Researcher: This site on ThiS, a bacterial sulfur carrier protein, mixes greasy side chains with acidic and basic ones. How does a binder cover such a surface when burying a charge means stripping away its water?

The target sequence is MDIAFNGRPVTVQAATVAELLREMAIPAVRVAVERNRELVPRRLWEQTPVRAGDAIEVVQMVGGGDGGCGPRPETSAGCR

The starting minibinder, 67 residues long, is SAETEREFTRLVMGVVGVIEGMPDPSREELRAARASVEALMARYRPLSPRMQRAADQAIAIIDDMLQ

Co-folded model of the target and the binder:
């Protein structure tokens, strides 16, 4: 079925919000979901159906966690 | 504009995502999250109908957790 995912059309097999996140390889932590302009609380992801033509918005929160160093060997003047 | 609405909605969703990701948020943390949504509403005034709906939904979720 076709849905709008973060403003882009995608084809998915998922029947629920929880399945959609798994199919899109999105971790279930630090994530907020909106379906058809309605916030879906995390506890309802497994119960909330996804249907063709739904507008799904997913936001993954990654701020405030670890330092933003790129992949590089550790040095004495390193990133914190 | 549509970009502003998307930015606001993502920030509001971020507040909800953080609080819902906590296994046992305190009432103080829940009230702070609610205040953060209210601060975003004040920062982005005037709010479009979509922005107002997103904020109302976020506040309702936080208030439900405060029960």
């Amino acid at each position: 079925m076709d849905i709008a995912f973060n403003g882009r059309p995608v084809t998915v097999q998922a029947a629920t919000v929880a399945e959609l996140l798994r199919e899109m390889a999105i971790p279930a932590v630090r994530v907020a979901v909106e379906r058809n302009r309605e916030l879906v609380p995390r506890r309802l992801w497994e119960q909330t159906p996804v249907r063709a033509g739904d507008a799904i918005e997913v936001v993954q929160m990654v701020g405030g966690g670890d330092g933003g160093c790129g992949p590089r060997p550790e040095t004495s003047a390193g990133c914190r | 504009s549509a970009e502003t609405e998307r930015e606001f909605t993502r920030l509001v969703m971020g507040v909800v995502g953080v609080i819902e990701g906590m296994p046992d948020p305190s009432r103080e943390e829940l009230r702070a999250a609610r205040a953060s949504v209210e601060a975003l509403m004040a920062r982005y005034r005037p709010l479009s109908p979509r922005m107002q709906r997103a904020a109302d939904q976020a506040i309702a979720i936080i208030d439900d957790m405060l029960q």

Modeller: We can compare each variant with the baseline, meaning the best design so far. All structures, and all verdicts on whether binding rises, falls or holds, are computed rather than measured.

Researcher: What does Arg50→Trp do, in the binder's third helix?

Modeller: It is predicted to diminish binding. Neither the starting design nor this variant can be placed reliably on the target, so there are no contacts to explain the drop.

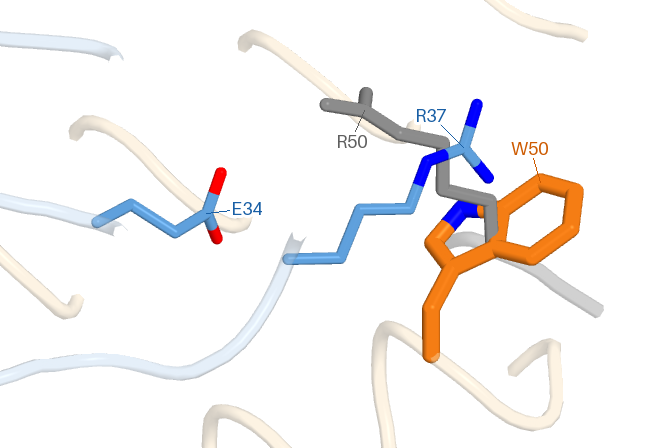
Binder mutation Arg50→Trp, with the old side chain in gray, the new one in orange, and target residues Glu34 and Arg37 in blue. Throughout, dashed lines are the polar contacts of just the one model drawn; the description keeps to bonds found in a majority of the models.

Researcher: And Arg10→Met, in the first helix?

Modeller: It scores about level with the baseline. A positive side chain becomes a flexible, nonpolar one, but the binder's placement remains uncertain, and Arg10 stays.

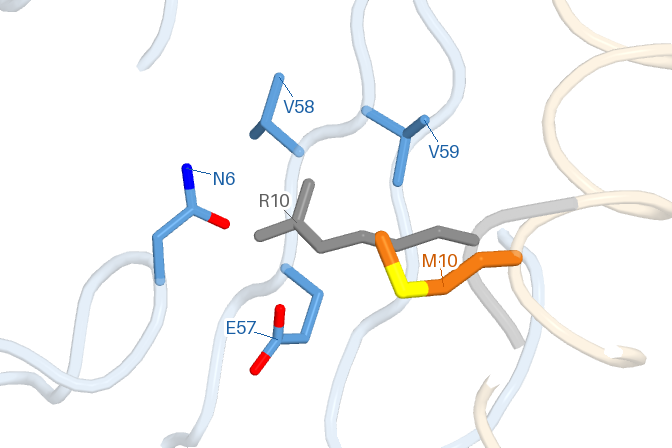
Binder mutation Arg10→Met, with target residues Asn6, Glu57, Val58 and Val59.

Researcher: What about reversing a charge with Arg50→Glu?

Modeller: That is a predicted loss. With no dependable binding geometry before or after, it cannot be traced to any particular pair of charges.

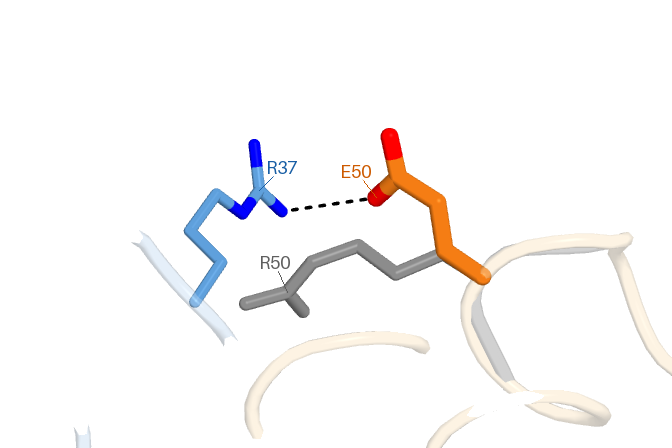
Arg50→Glu beside target Arg37, with the old binder overlaid on the new pose.

Researcher: Suppose the same position gets a small, nonpolar side chain, Arg50→Val?

Modeller: It scores below the baseline too. Valine branches close to the backbone and generally suits helices less well than arginine, but the complex is too uncertain to establish a cause.

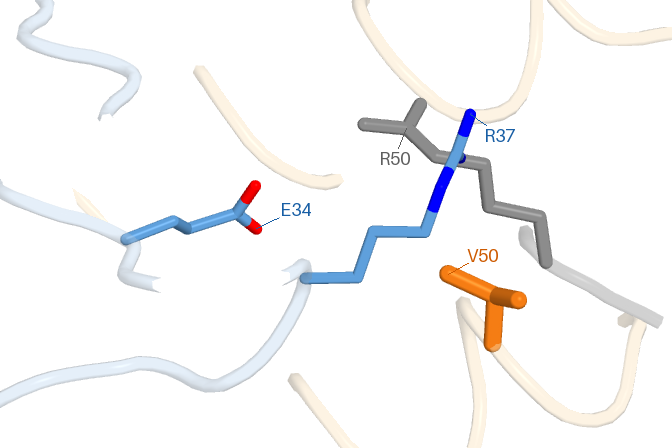
Binder mutation Arg50→Val, with target residues Glu34 and Arg37.

Researcher: How does Gly17→Tyr fare in the first helix?

Modeller: Binding is predicted to diminish. A large ring needs room that glycine does not, though crowding is only a guess when neither design has a settled position on the target.

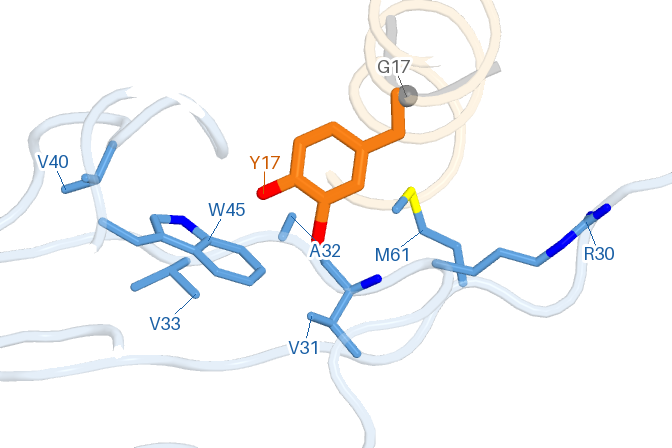
Gly17→Tyr among target residues including Val31, Ala32, Trp45 and Met61, with the old binder overlaid on the new pose.

Researcher: And Met13→Pro, one turn earlier?

Modeller: Another predicted loss, again without trustworthy contacts. Proline lacks the backbone hydrogen that helical hydrogen bonding needs, so it may distort the middle of this helix. The starting design is still the baseline.

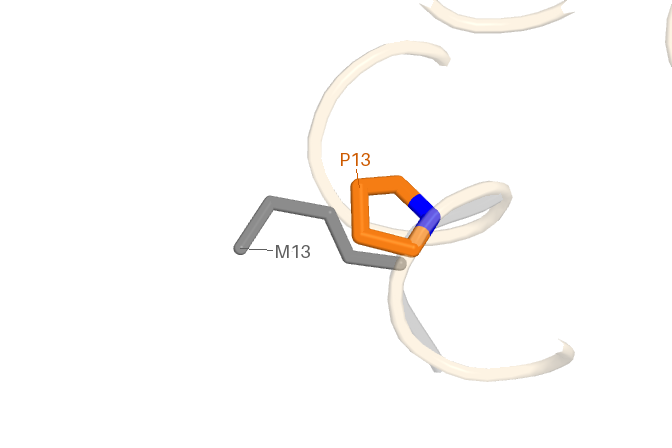
Met13→Pro, with the old binder overlaid on the new pose and no target residue near enough to draw.

Researcher: What happens with Glu3→Pro, at the beginning of that helix?

Modeller: It is predicted to boost binding, and it becomes the baseline. The binder now has a credible placement, although Pro3 itself makes no consistent contact with the target. Proline is much better tolerated in a helix's first turn than in its middle, and it may help define where the helix begins. That is an inference, as the contacts do not explain the gain.

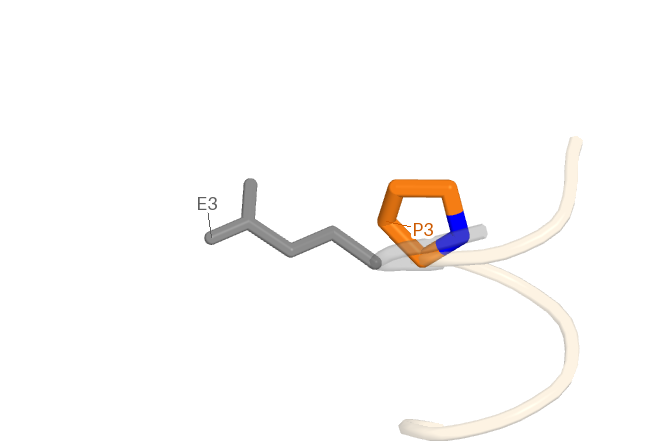
Binder mutation Glu3→Pro, with no target residue near enough to draw.

Researcher: With Pro3 carried forward, what does Arg50→Trp do?

Modeller: It scores far below the baseline. Binder Arg50 here forms a salt bridge with target Glu34 and rests against target Arg37, despite their shared positive charge. With tryptophan the placement becomes unreliable, which suggests that the salt bridge helps hold this version of the binder in position.

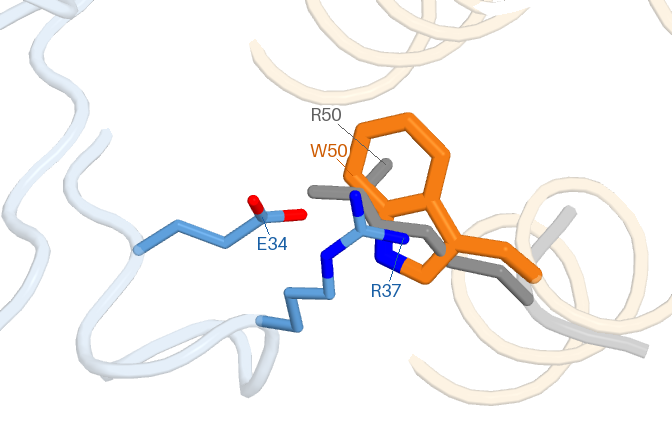
Arg50→Trp in the Pro3 binder, with target residues Glu34 and Arg37.

Researcher: What about Met13→Arg?

Modeller: A large predicted loss. Binder Met13 lies across the target's strands, touching Ala32, Val33, Glu34, Glu57 and Val59, whereas the arginine variant has no clear binding mode. The glutamates might look inviting to a positive charge, but the likely need here is a nonpolar chain that can be buried against alanine and valine.

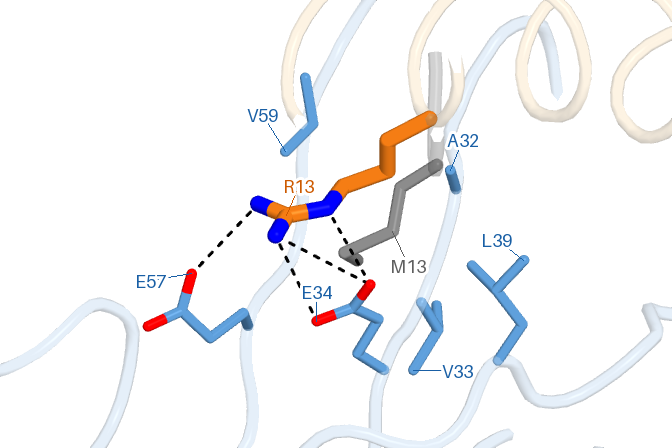
Binder mutation Met13→Arg, with target residues Ala32, Val33, Glu34, Leu39, Glu57 and Val59.

Researcher: And Arg50→Glu on this baseline?

Modeller: It is predicted to diminish binding sharply, and the binder loses its defined position. Glutamate cannot keep the salt bridge to target Glu34 and would probably repel it. Any attraction to target Arg37 seems insufficient to compensate.

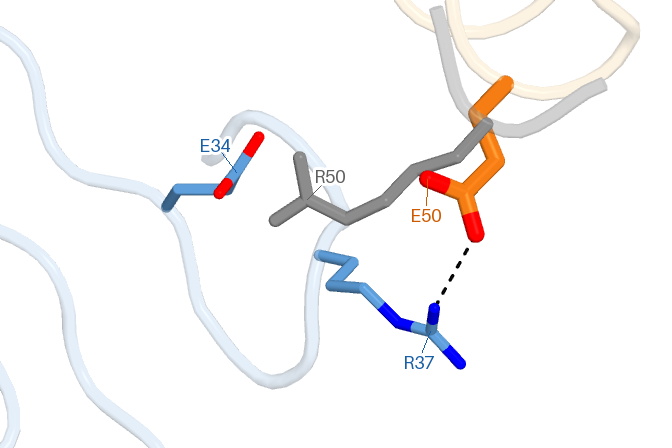
Arg50→Glu in the Pro3 binder, with target residues Glu34 and Arg37.

Researcher: Further along the third helix, how does Gln57→Phe do?

Modeller: It falls far below the baseline in the predictions. Binder Gln57 sits against Glu38 and Leu39 in a target loop and hydrogen bonds to the backbone of Leu39. Phenylalanine's side chain cannot make that bond, which, along with its bulk, may be why the variant has no convincing fit.

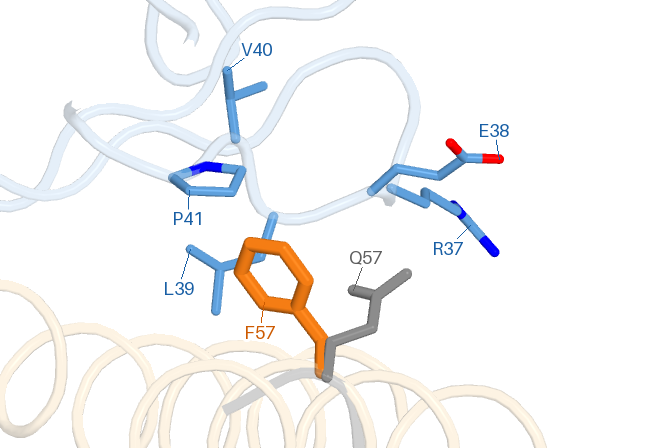
Gln57→Phe beside target residues Arg37 through Pro41, with the variant overlaid on the earlier design's pose.

Researcher: What about Ala54→Val, in the same helix?

Modeller: That is a predicted gain, so Val54 joins Pro3 in the baseline. The alanine has no lasting contact with the target, while valine reaches target Leu39. Binder Val16 loses its own contact with that leucine, but the new nonpolar packing plausibly outweighs this.

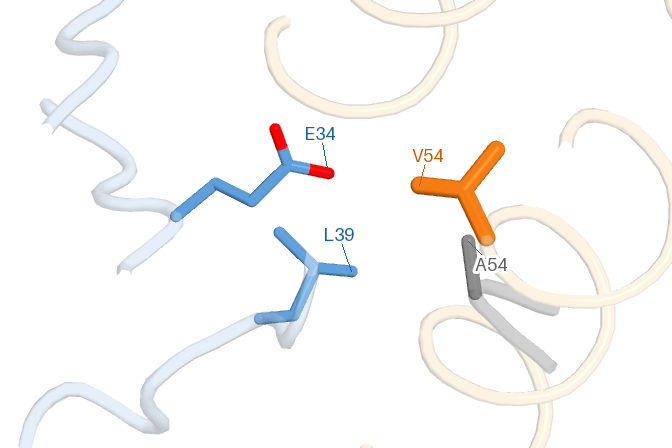
Binder mutation Ala54→Val, with target residues Glu34 and Leu39.

Researcher: And Leu11→Tyr, back in the first helix?

Modeller: Predicted binding is essentially unchanged, and the leucine stays. Binder Leu11 does not regularly touch the target, whereas tyrosine meets target Pro73, outside the main site. An added contact need not bring a benefit.

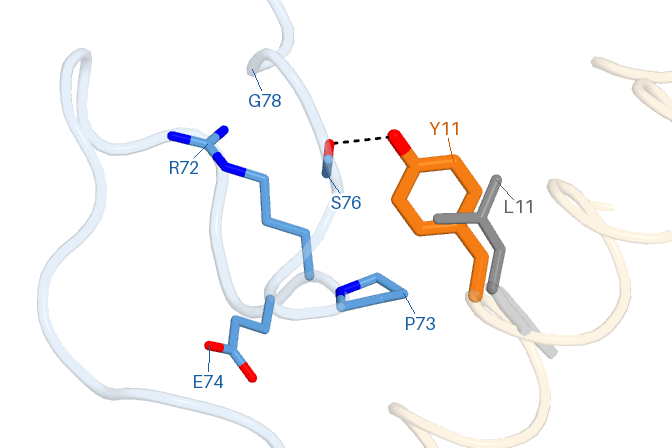
Binder mutation Leu11→Tyr, with target residues Arg72, Pro73, Glu74, Ser76 and Gly78.

Researcher: How does Arg50→Trp fare with Pro3 and Val54 in place?

Modeller: It scores far above the baseline and is carried forward. In the Val54 design, binder Arg50 no longer shows the salt bridge to target Glu34, yet it still lies against the like-charged target Arg37. Tryptophan removes that repulsion, rests on both residues and hydrogen bonds to Glu34.

Other contacts shift as well. Binder Arg53 gains a hydrogen bond to the backbone of target Arg37, binder Gln57 picks up packing against target Glu38, and binder Val16 returns to target Leu39 as binder Met13 leaves it.

The same mutation is a predicted loss on both earlier baselines, and only Val54 separates this case from the previous one. One reading is that valine settles the helix so that arginine contributes less and the ring can fit.

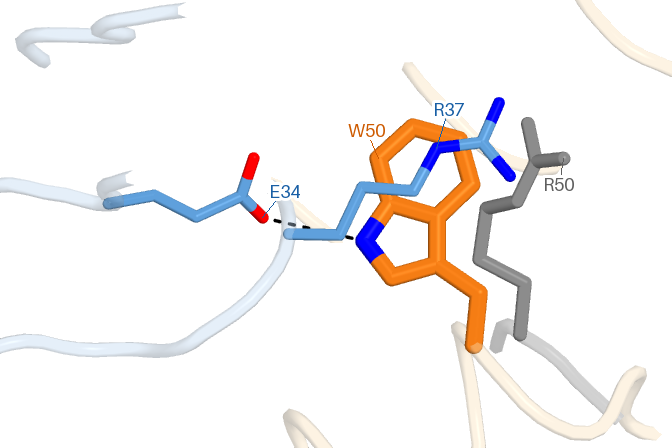
Arg50→Trp in the binder carrying Pro3 and Val54, with target residues Glu34 and Arg37.

Researcher: What does Gln57→Trp do to that design?

Modeller: It brings a large predicted loss. Binder Gln57 still lies along target Glu38 and Leu39 and bonds to the latter's backbone, while the variant cannot be positioned with any certainty. Tryptophan can donate a hydrogen bond, but presumably not from where the slim amide does. Both aromatic replacements point to a need for glutamine's shape and polarity.

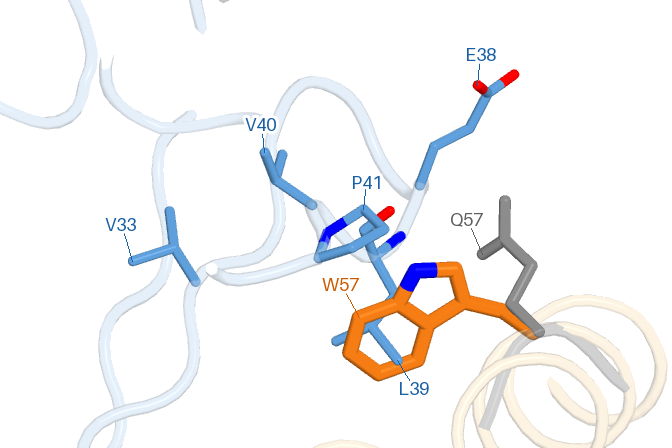
Gln57→Trp beside target residues Val33 and Glu38 through Pro41, with the variant overlaid on the earlier design's pose.

Researcher: And Ile61→Leu, a turn further along the third helix?

Modeller: It scores below the baseline. Binder Ile61 touches target Leu39 and Pro41, but leucine keeps only the proline contact. The side chains are isomers, so the loss probably comes from moving the branch point.

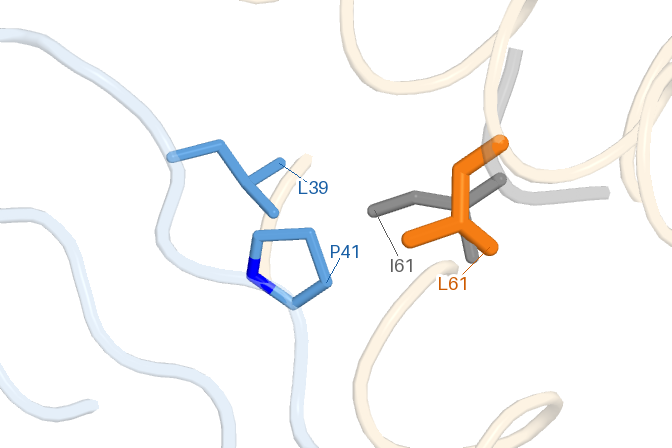
Binder mutation Ile61→Leu, with target residues Leu39 and Pro41.

Researcher: Which design is best overall?

Modeller: The one carrying Glu3→Pro/Arg50→Trp/Ala54→Val. It scores far above the starting design, and its interface is modelled with confidence.

Its sequence is SAPTEREFTRLVMGVVGVIEGMPDPSREELRAARASVEALMARYRPLSPWMQRVADQAIAIIDDMLQ

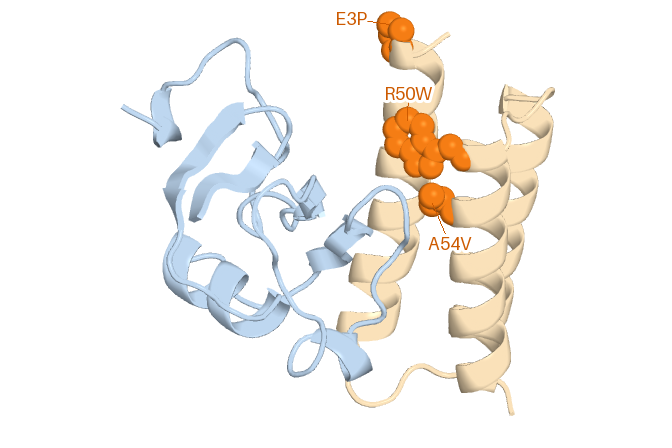
The whole final complex, with the target in pale blue, the binder in pale orange, and the side chains changed by Glu3→Pro/Arg50→Trp/Ala54→Val as orange spheres.

Researcher: So what does this target want from a binder?

Modeller: The predictions favor nonpolar packing over the target's strands and around its Leu39, edged by well-placed polar bonds. In the binder's first helix, that means a flexible, nonpolar Met13 on the strands and Val16 against the leucine. Binder Val18 meets target Met61, and binder Glu20 bonds to the backbone of target Arg42, though no variant tests positions 16, 18 or 20. Binder Arg10 forms a salt bridge with target Glu57, but its value is uncertain, as methionine does about as well in the starting design. Away from the interface, proline is favored at position 3.

In the third helix, they favor Gln57 and Arg53 for hydrogen bonds to the target's loop backbone, and the branched, nonpolar Val54 and Ile61 near target Leu39. Tryptophan at binder position 50 suits target Glu34 and Arg37, but among these variants only with Val54 present.

On the binder, they disfavor arginine or proline at 13, tyrosine at 17, glutamate at 50, aromatic rings at 57 and leucine at 61, as well as valine at 50 in the starting design. Each verdict belongs to its baseline, so a mutation with a predicted loss can deserve another look once a neighboring residue changes.